# Substitutions in a minibinder against cytochrome c

A serine in a loop of cytochrome c from Campylobacterota offers a small polar handle amid aromatic and aliphatic side chains. Nearby lie a lysine-rich helix and a proline-containing loop near the C-terminus. A 66-residue minibinder is modeled against this site.

Target sequence: MKKVIGAVALSLLISMSIPTNSMAGVKKGQRLYKKHFYKKCKFSGVMFARNHLQAEWEEIYETGKFPQEAKNICPNLAIETIKEEWWKEIYAYAVKYAKDGVPPNGCND

Starting binder: SEEAVREVIAEFEAIVKRNPRMDFEDLMGSIAYDIRRGGLDLDRIIRLADPVYVKYAPNAAAAADQ

Here is the predicted structure of the unmutated complex.
């Protein structure tokens, strides 16, 4: 049984999606969510992140509304206990796993 | 189909119970093939899988209020 592996043909050369978030911030955001959000919210960070599209998260963050939106999604969250520098990392995590972001199933197909 | 969704969630539950320390993202990877092959709605699967993860994953969250 022999399978011929065809050459990769990338017909779509349009780079329309340019990720703007830092990978270091995403991994720290994941840990911060697990450590400080998860116990209060009782749902995973992926569930938190998929409340919005990437563009919606960007607008929420740029208008200074990210802590309030996190409280809206997770009413038990004590946002006053979250350090200011942590919000940007949690935001980076939320953008990566947003509703139109990277699917959590790990499949690239 | 409703039955395919229920079967995938039951499989997820079994995997979480055997691997309670895996992150949700990795656990979702364990059922990714079944989700894709069945043409299932990923958002729906996530919404159904999440409370199962919360119930059985002690390192990810305490189920009780603090």
């Amino acid at each position: 049984m022999k399978k011929v592996i065809g050459a990769v043909a990338l017909s779509l050369l349009i780079s329309m999606s340019i990720p703007t978030n830092s990978m270091a911030g995403v991994k720290k955001g994941q840990r911060l969510y697990k450590k400080h959000f998860y116990k209060k919210c009782k749902f995973s960070g992926v569930m938190f992140a998929r409340n919005h599209l990437q563009a919606e998260w960007e607008e929420i963050y740029e208008t200074g509304k990210f802590p309030q939106e996190a409280k809206n999604i997770c009413p038990n969250l004590a946002i006053e206990t979250i350090k200011e520098e942590w919000w940007k990392e949690i935001y980076a995590y939320a953008v990566k796993y947003a509703k139109d972001g990277v699917p959590p199933n790990g499949c690239n197909d | 189909s409703e039955e395919a969704v229920r079967e995938v969630i039951a499989e997820f539950e079994a995997i979480v119970k055997r691997n309670p320390r895996m992150d949700f993202e990795d656990l979702m990877g364990s059922i990714a093939y079944d989700i894709r092959r069945g043409g299932l709605d990923l958002d729906r699967i996530i919404r159904l899988a999440d409370p199962v993860y919360v119930k059985y994953a002690p390192n990810a969250a305490a189920a009780a209020d603090q």

Every structure and outcome here is a computed prediction, not a laboratory measurement. The binder's helix 2 faces target V46, Y97 and P104, while helix 3 runs past target Y38, S44, M47 and R50. Each step alters the current lead, initially the starting binder, and substitutions always name binder residues.

## F24L, E25R and G29L

When these helix 2 substitutions are modeled together, the complex is strongly destabilized. F24 originally rests on target S44 and V46, E25 hydrogen-bonds to target Q30 and Y93, and G29 grazes target P104 and N105. The variant has no reliable pose, and the three effects cannot be separated.

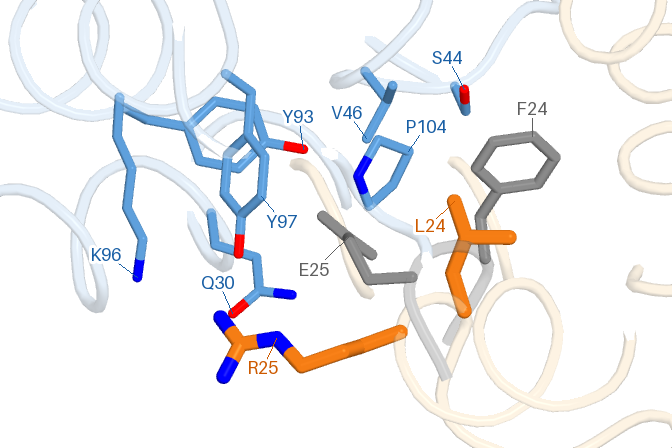
E25R and F24L overlaid on the earlier pose near target S44, V46 and Y97, with old side chains gray, new ones orange and target residues blue. Here and below, any dashes link polar atoms that lie close in one sampled model; a bond that most other predictions lack is treated as absent in the text.

## D50M

Honestly, D50M looks like a large step backward in the prediction. D50, on helix 3, hydrogen-bonds to both the side chain and backbone of target S44, beside F43 and M47. Methionine cannot reproduce that polar grip, which may be why no dependable pose emerges.

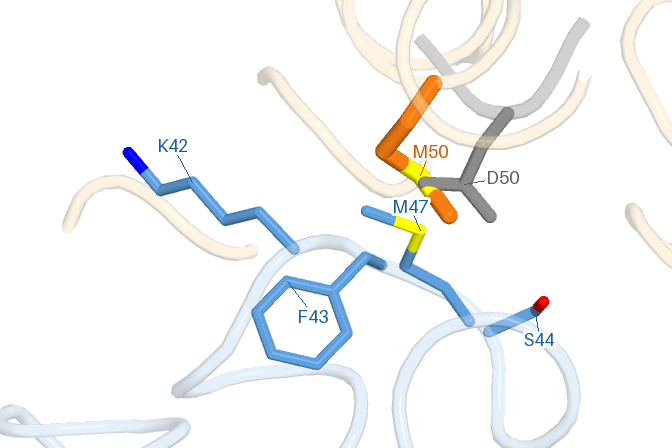
D50M beside target F43, S44 and M47.

## D50K

Adding D50K is expected to make binding much weaker, and the binder's placement becomes uncertain. Lysine is polar, but its long side chain donates hydrogen bonds, whereas aspartate accepts them from target S44.

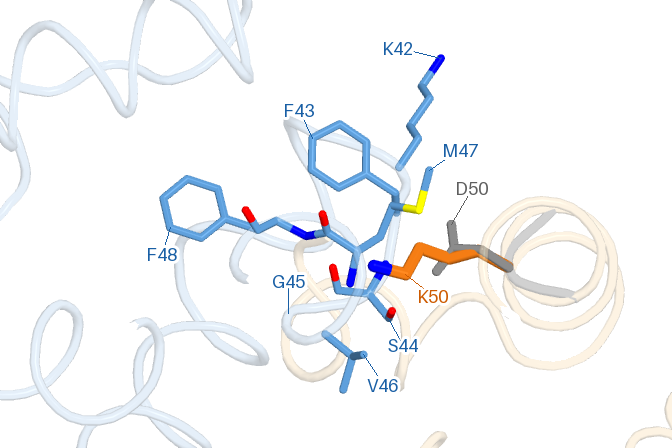
D50K overlaid on the earlier pose near target F43, S44 and M47.

## F24L, A32K and L42A

This combination is predicted to be unfavorable for binding. It removes the ring lying on target S44 and V46, enlarges the alanine against target N105, and trims a helix 3 leucine at the interface's edge. Without a trustworthy pose, no single cause stands out.

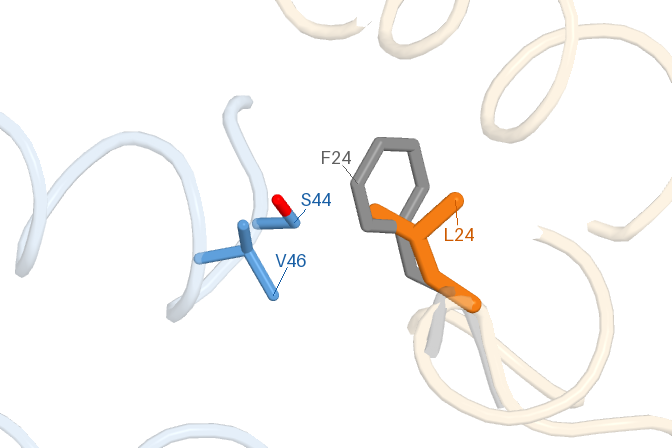
F24L beside target S44 and V46.

## Y53M

Compared with the current lead, Y53M shows a loss of predicted affinity and no settled pose. The helix 3 tyrosine lies against target Y38 and S44, and a flexible methionine probably replaces its flat face poorly.

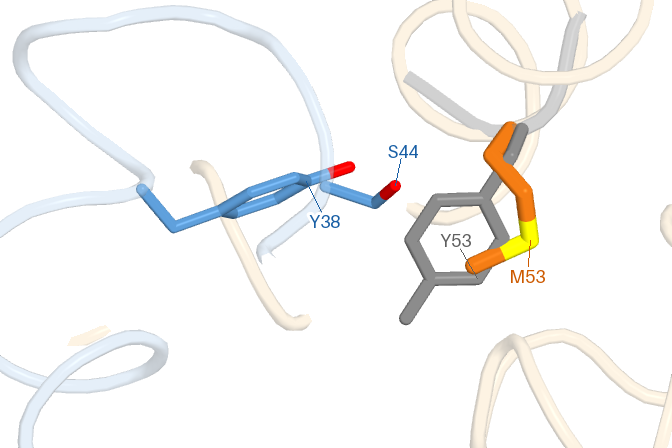
Y53M overlaid on the earlier pose near target Y38 and S44.

## G38N, A61E and A63E

The computed verdict on this trio is favorable, and it becomes the current lead. Positions 38, on helix 2, and 63, in the tail, make no lasting target contact before or after. Position 61 goes from brushing target K39 to packing against K35. An acidic tail plausibly suits these lysines, though no substitution is isolated.

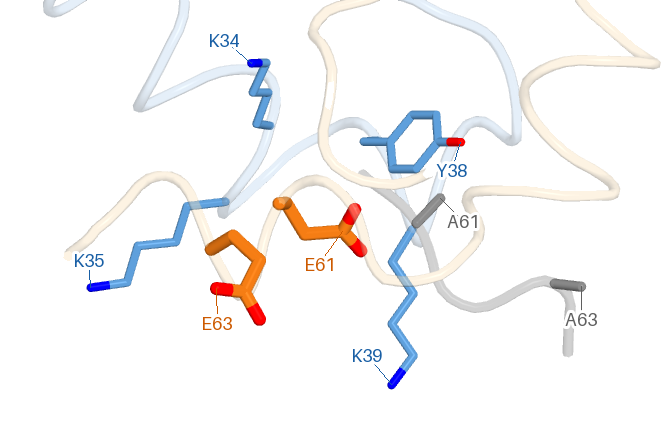
A61E and A63E near target K34, K35, Y38 and K39, with the old binder overlaid on the new pose.

## E25R

When E25R is modeled alone, the complex is stabilized, so it is carried forward. Arginine gives up glutamate's hydrogen bonds to target Q30 and Y93, but stays against V46 and Y97 and now hydrogen-bonds to Y97. Its long stem and polar tip seem suited to that tyrosine. Elsewhere, binder V54 and N59 reach target K42 and K39, respectively. The opening step's loss therefore probably involved F24L or G29L, although the background differed.

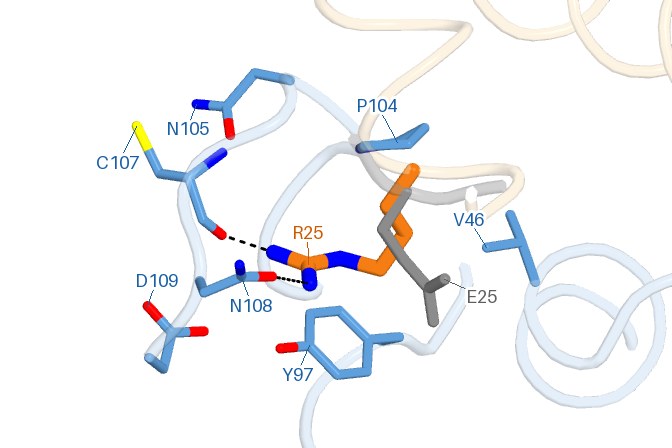
E25R near target V46, Y97, P104 and N105.

## D50K on the updated lead

D50K again looks like a major setback in the model, with no credible pose. The substitutions gained elsewhere apparently cannot make up for losing aspartate's hydrogen bonds to target S44.

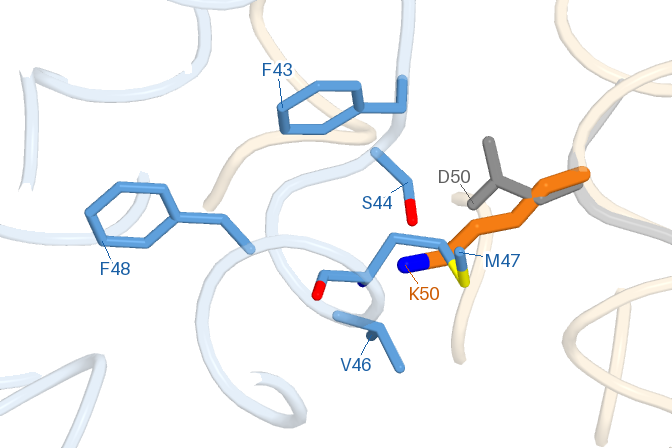
D50K overlaid on the lead's pose near target F43, S44 and M47.

## V54S

Adding V54S should make predicted binding much weaker. Valine on helix 3 nestles against target Y38, K42 and F43. Serine trades that packing for a hydrogen bond to Y38, while binder A57 and N59 lose their bonds to target Y38 and K39. Nonpolar bulk appears to matter more here than the new bond.

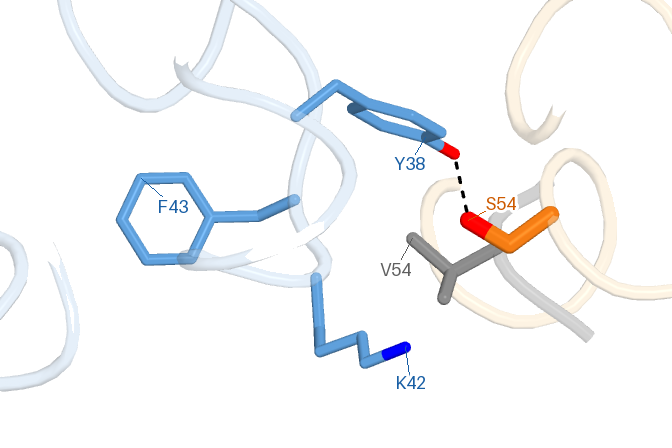
V54S beside target Y38, K42 and F43.

## I46P, D50E and D65N

This set is computed to be highly unfavorable, leaving the pose unresolved. Proline replaces an isoleucine touching target M47, R50 and P104, and may distort helix 3. Glutamate lengthens the acid facing target S44, while tail residue D65 had no regular partner. The cost cannot be assigned to any one change.

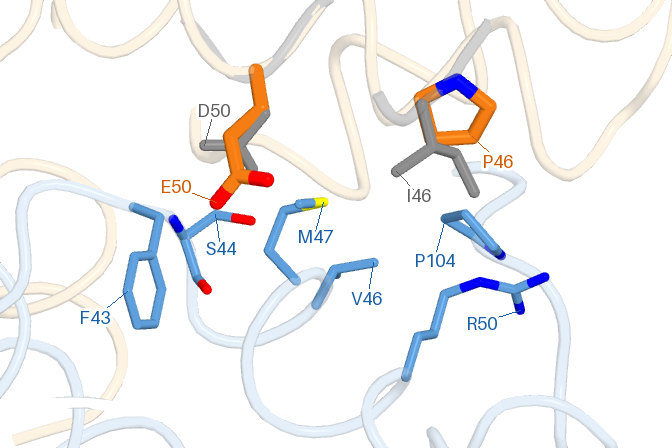
D50E and I46P overlaid on the earlier pose near target S44, M47, R50 and P104.

## R25Y

Relative to the current lead, R25Y loses predicted affinity. Tyrosine spreads over target Y97 and V102 through N105, forming a backbone hydrogen bond with N105. However, it gives up arginine's V46 contact and Y97 hydrogen bond, and the broader coverage apparently does not compensate.

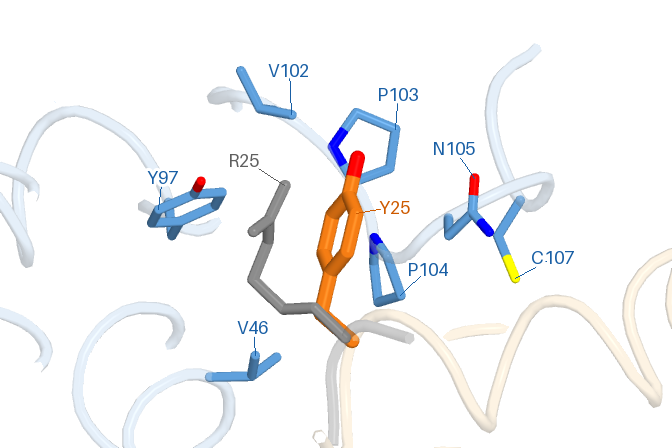
R25Y near target V46, Y97 and V102 through N105.

## F24Y, R47N and D50N

For these three, the forecast is strongly unfavorable, with no convincing pose. F24Y adds a hydroxyl near target S44 and V46, R47N shortens a side chain skimming target M47, and D50N neutralizes the acid at target S44. The lost charge is a plausible but unisolated cause.

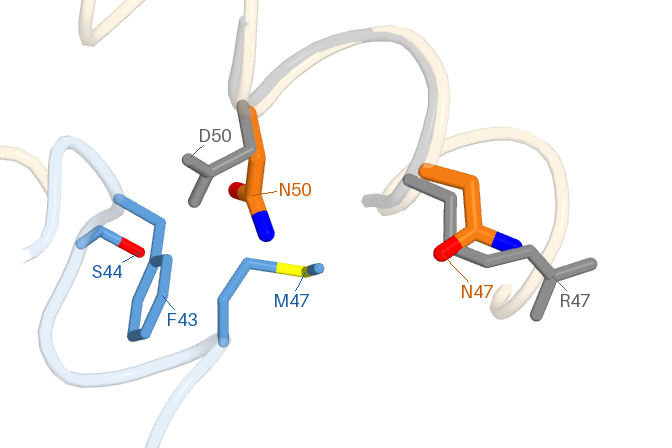
D50N and R47N overlaid on the earlier pose near target F43, S44 and M47.

## D50L

When D50L is modeled, the complex is severely destabilized and lacks a defined pose. Leucine branches like aspartate but cannot hydrogen-bond to target S44, suggesting that shape alone is insufficient.

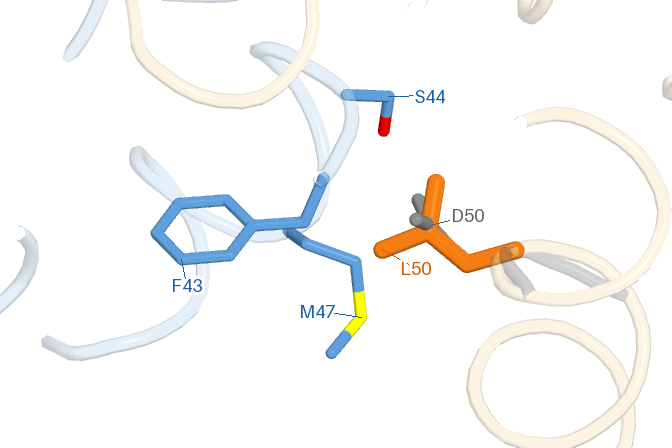
D50L overlaid on the earlier pose near target F43, S44 and M47.

## D23L

Honestly, D23L looks like a step backward in the calculation. The aspartate, in the loop before helix 2, hydrogen-bonds to target Q30 and forms a salt bridge with K34. Leucine merely rests against both, probably a poor exchange on so polar a patch.

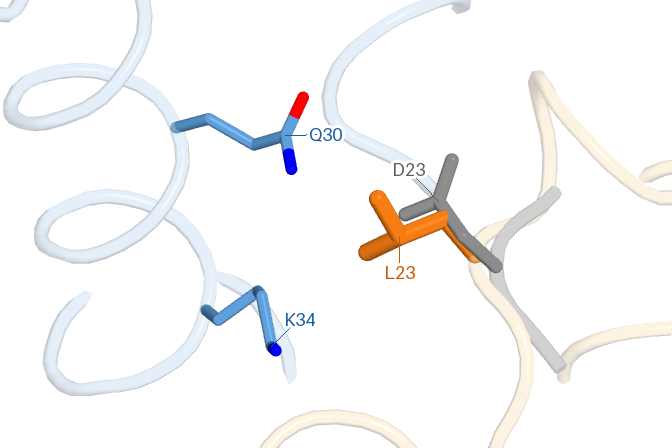
D23L beside target Q30 and K34.

## E61R

Adding E61R is expected to weaken binding sharply. In the current lead E61 lies against target K34, whereas arginine finds no steady partner, plausibly repelled by the lysines. Binder A57 and N59 lose their hydrogen bonds to target Y38 and K39, and new bonds from helix 2 to target N105 do not offset the damage.

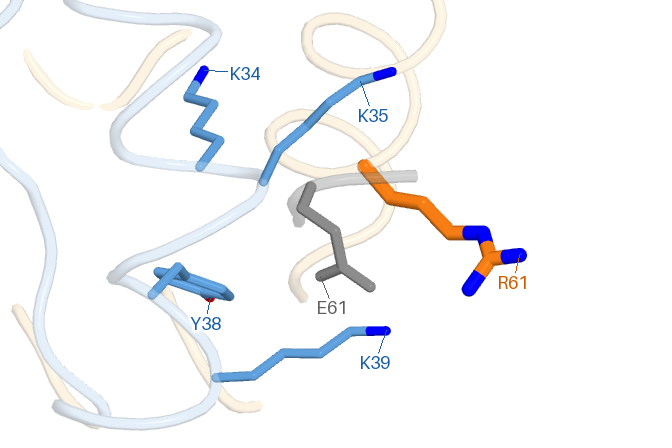
E61R near target K34, K35, Y38 and K39.

## R6E

R6E is predicted to be favorable for binding and joins the current lead. Neither residue at this helix 1 position touches the target steadily. Meanwhile, binder R25 and G29 gain backbone hydrogen bonds with target N105, and binder M28 reaches target C107. A more negative binder may suit this basic site, but direct contacts do not explain the gain.

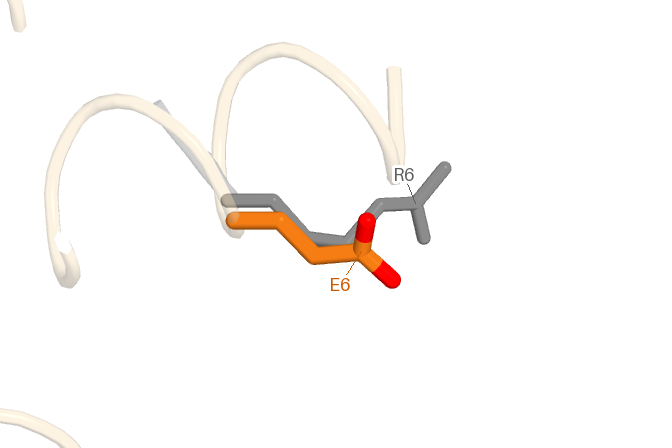
R6E, with no target residue close enough to be drawn.

## R25Q

Against the current lead, R25Q shows a large loss of predicted affinity. Arginine by now spans target V46 and Y97 and hydrogen-bonds to N105 and the P103 backbone. Glutamine bonds to Q30 and touches Y97 and P104, but those bonds to the loop vanish, as does binder G29's. It probably lacks arginine's reach.

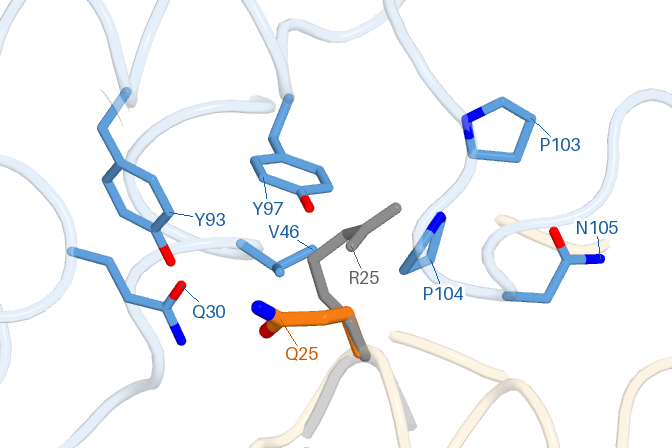
R25Q near target Q30, V46, Y97, P103 and N105.

## D50Y

The model finds D50Y very unfavorable and cannot place the binder with confidence. Tyrosine has a hydroxyl, but its bulky ring likely prevents it from meeting target S44 as the compact carboxylate does.

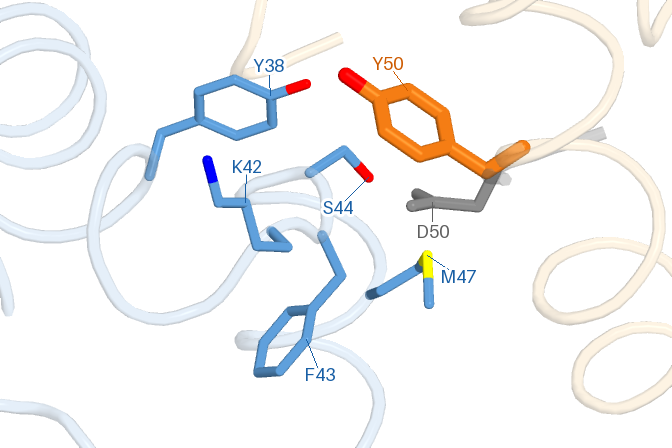
D50Y near target Y38, F43, S44 and M47.

## A32K

When A32K is modeled alone, the complex is destabilized. On helix 2, lysine touches target G106 and C107 just as alanine does, but binder G29 loses its backbone bond with target N105. Extra bulk or positive charge may unsettle this close approach.

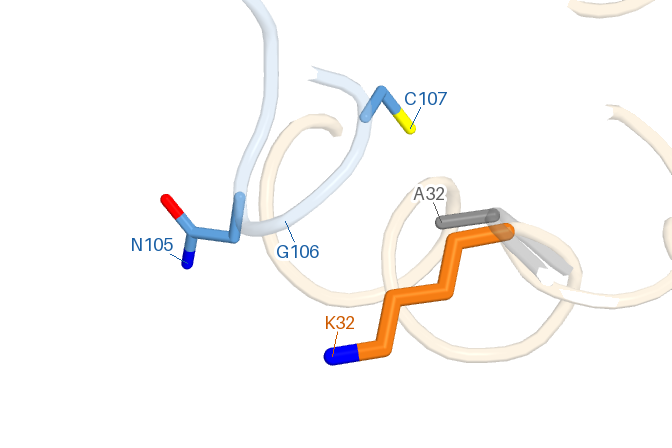
A32K beside target N105, G106 and C107.

## What this target wants

The best design carries R6E, E25R, G38N, A61E and A63E. Its predicted binding is far better than the starting binder's, and its interface is modeled with confidence.

Final binder: SEEAVEEVIAEFEAIVKRNPRMDFRDLMGSIAYDIRRNGLDLDRIIRLADPVYVKYAPNAEAEADQ

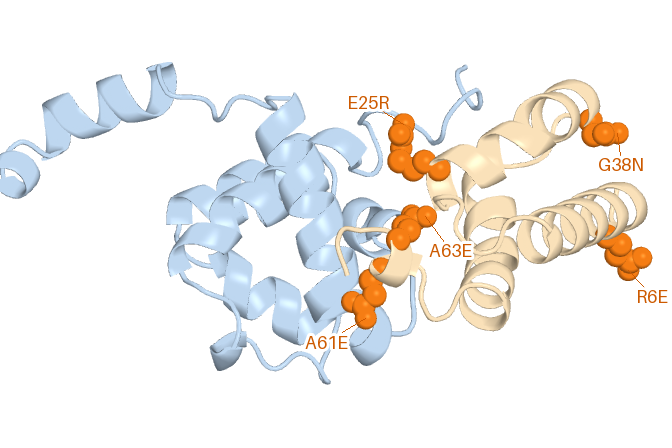
The whole final complex, with the target pale blue, the binder pale orange and side chains that differ from the start as orange spheres.

The predictions most consistently favor aspartate at binder position 50, gripping the side chain and backbone of target S44. Methionine, lysine, leucine and tyrosine each fare far worse, while glutamate and asparagine fare badly but appear only in combinations. Next door, they favor aromatic Y53 and nonpolar V54 against target Y38.

On helix 2, the predictions prefer arginine at 25, reaching from target V46 and Y97 to the N105 loop, over glutamate, tyrosine or glutamine. They also prefer small A32 to lysine against that loop. Binder F24 and I46 pack on target V46, and binder D43 pairs with target R50, though none is tested alone.

Toward target K34 and K39, the predictions favor acids at binder positions 23 and 61. They argue against positive charge at 61, against nonpolar replacements for D23 or D50, and against trading the packing of V54 for a small polar side chain.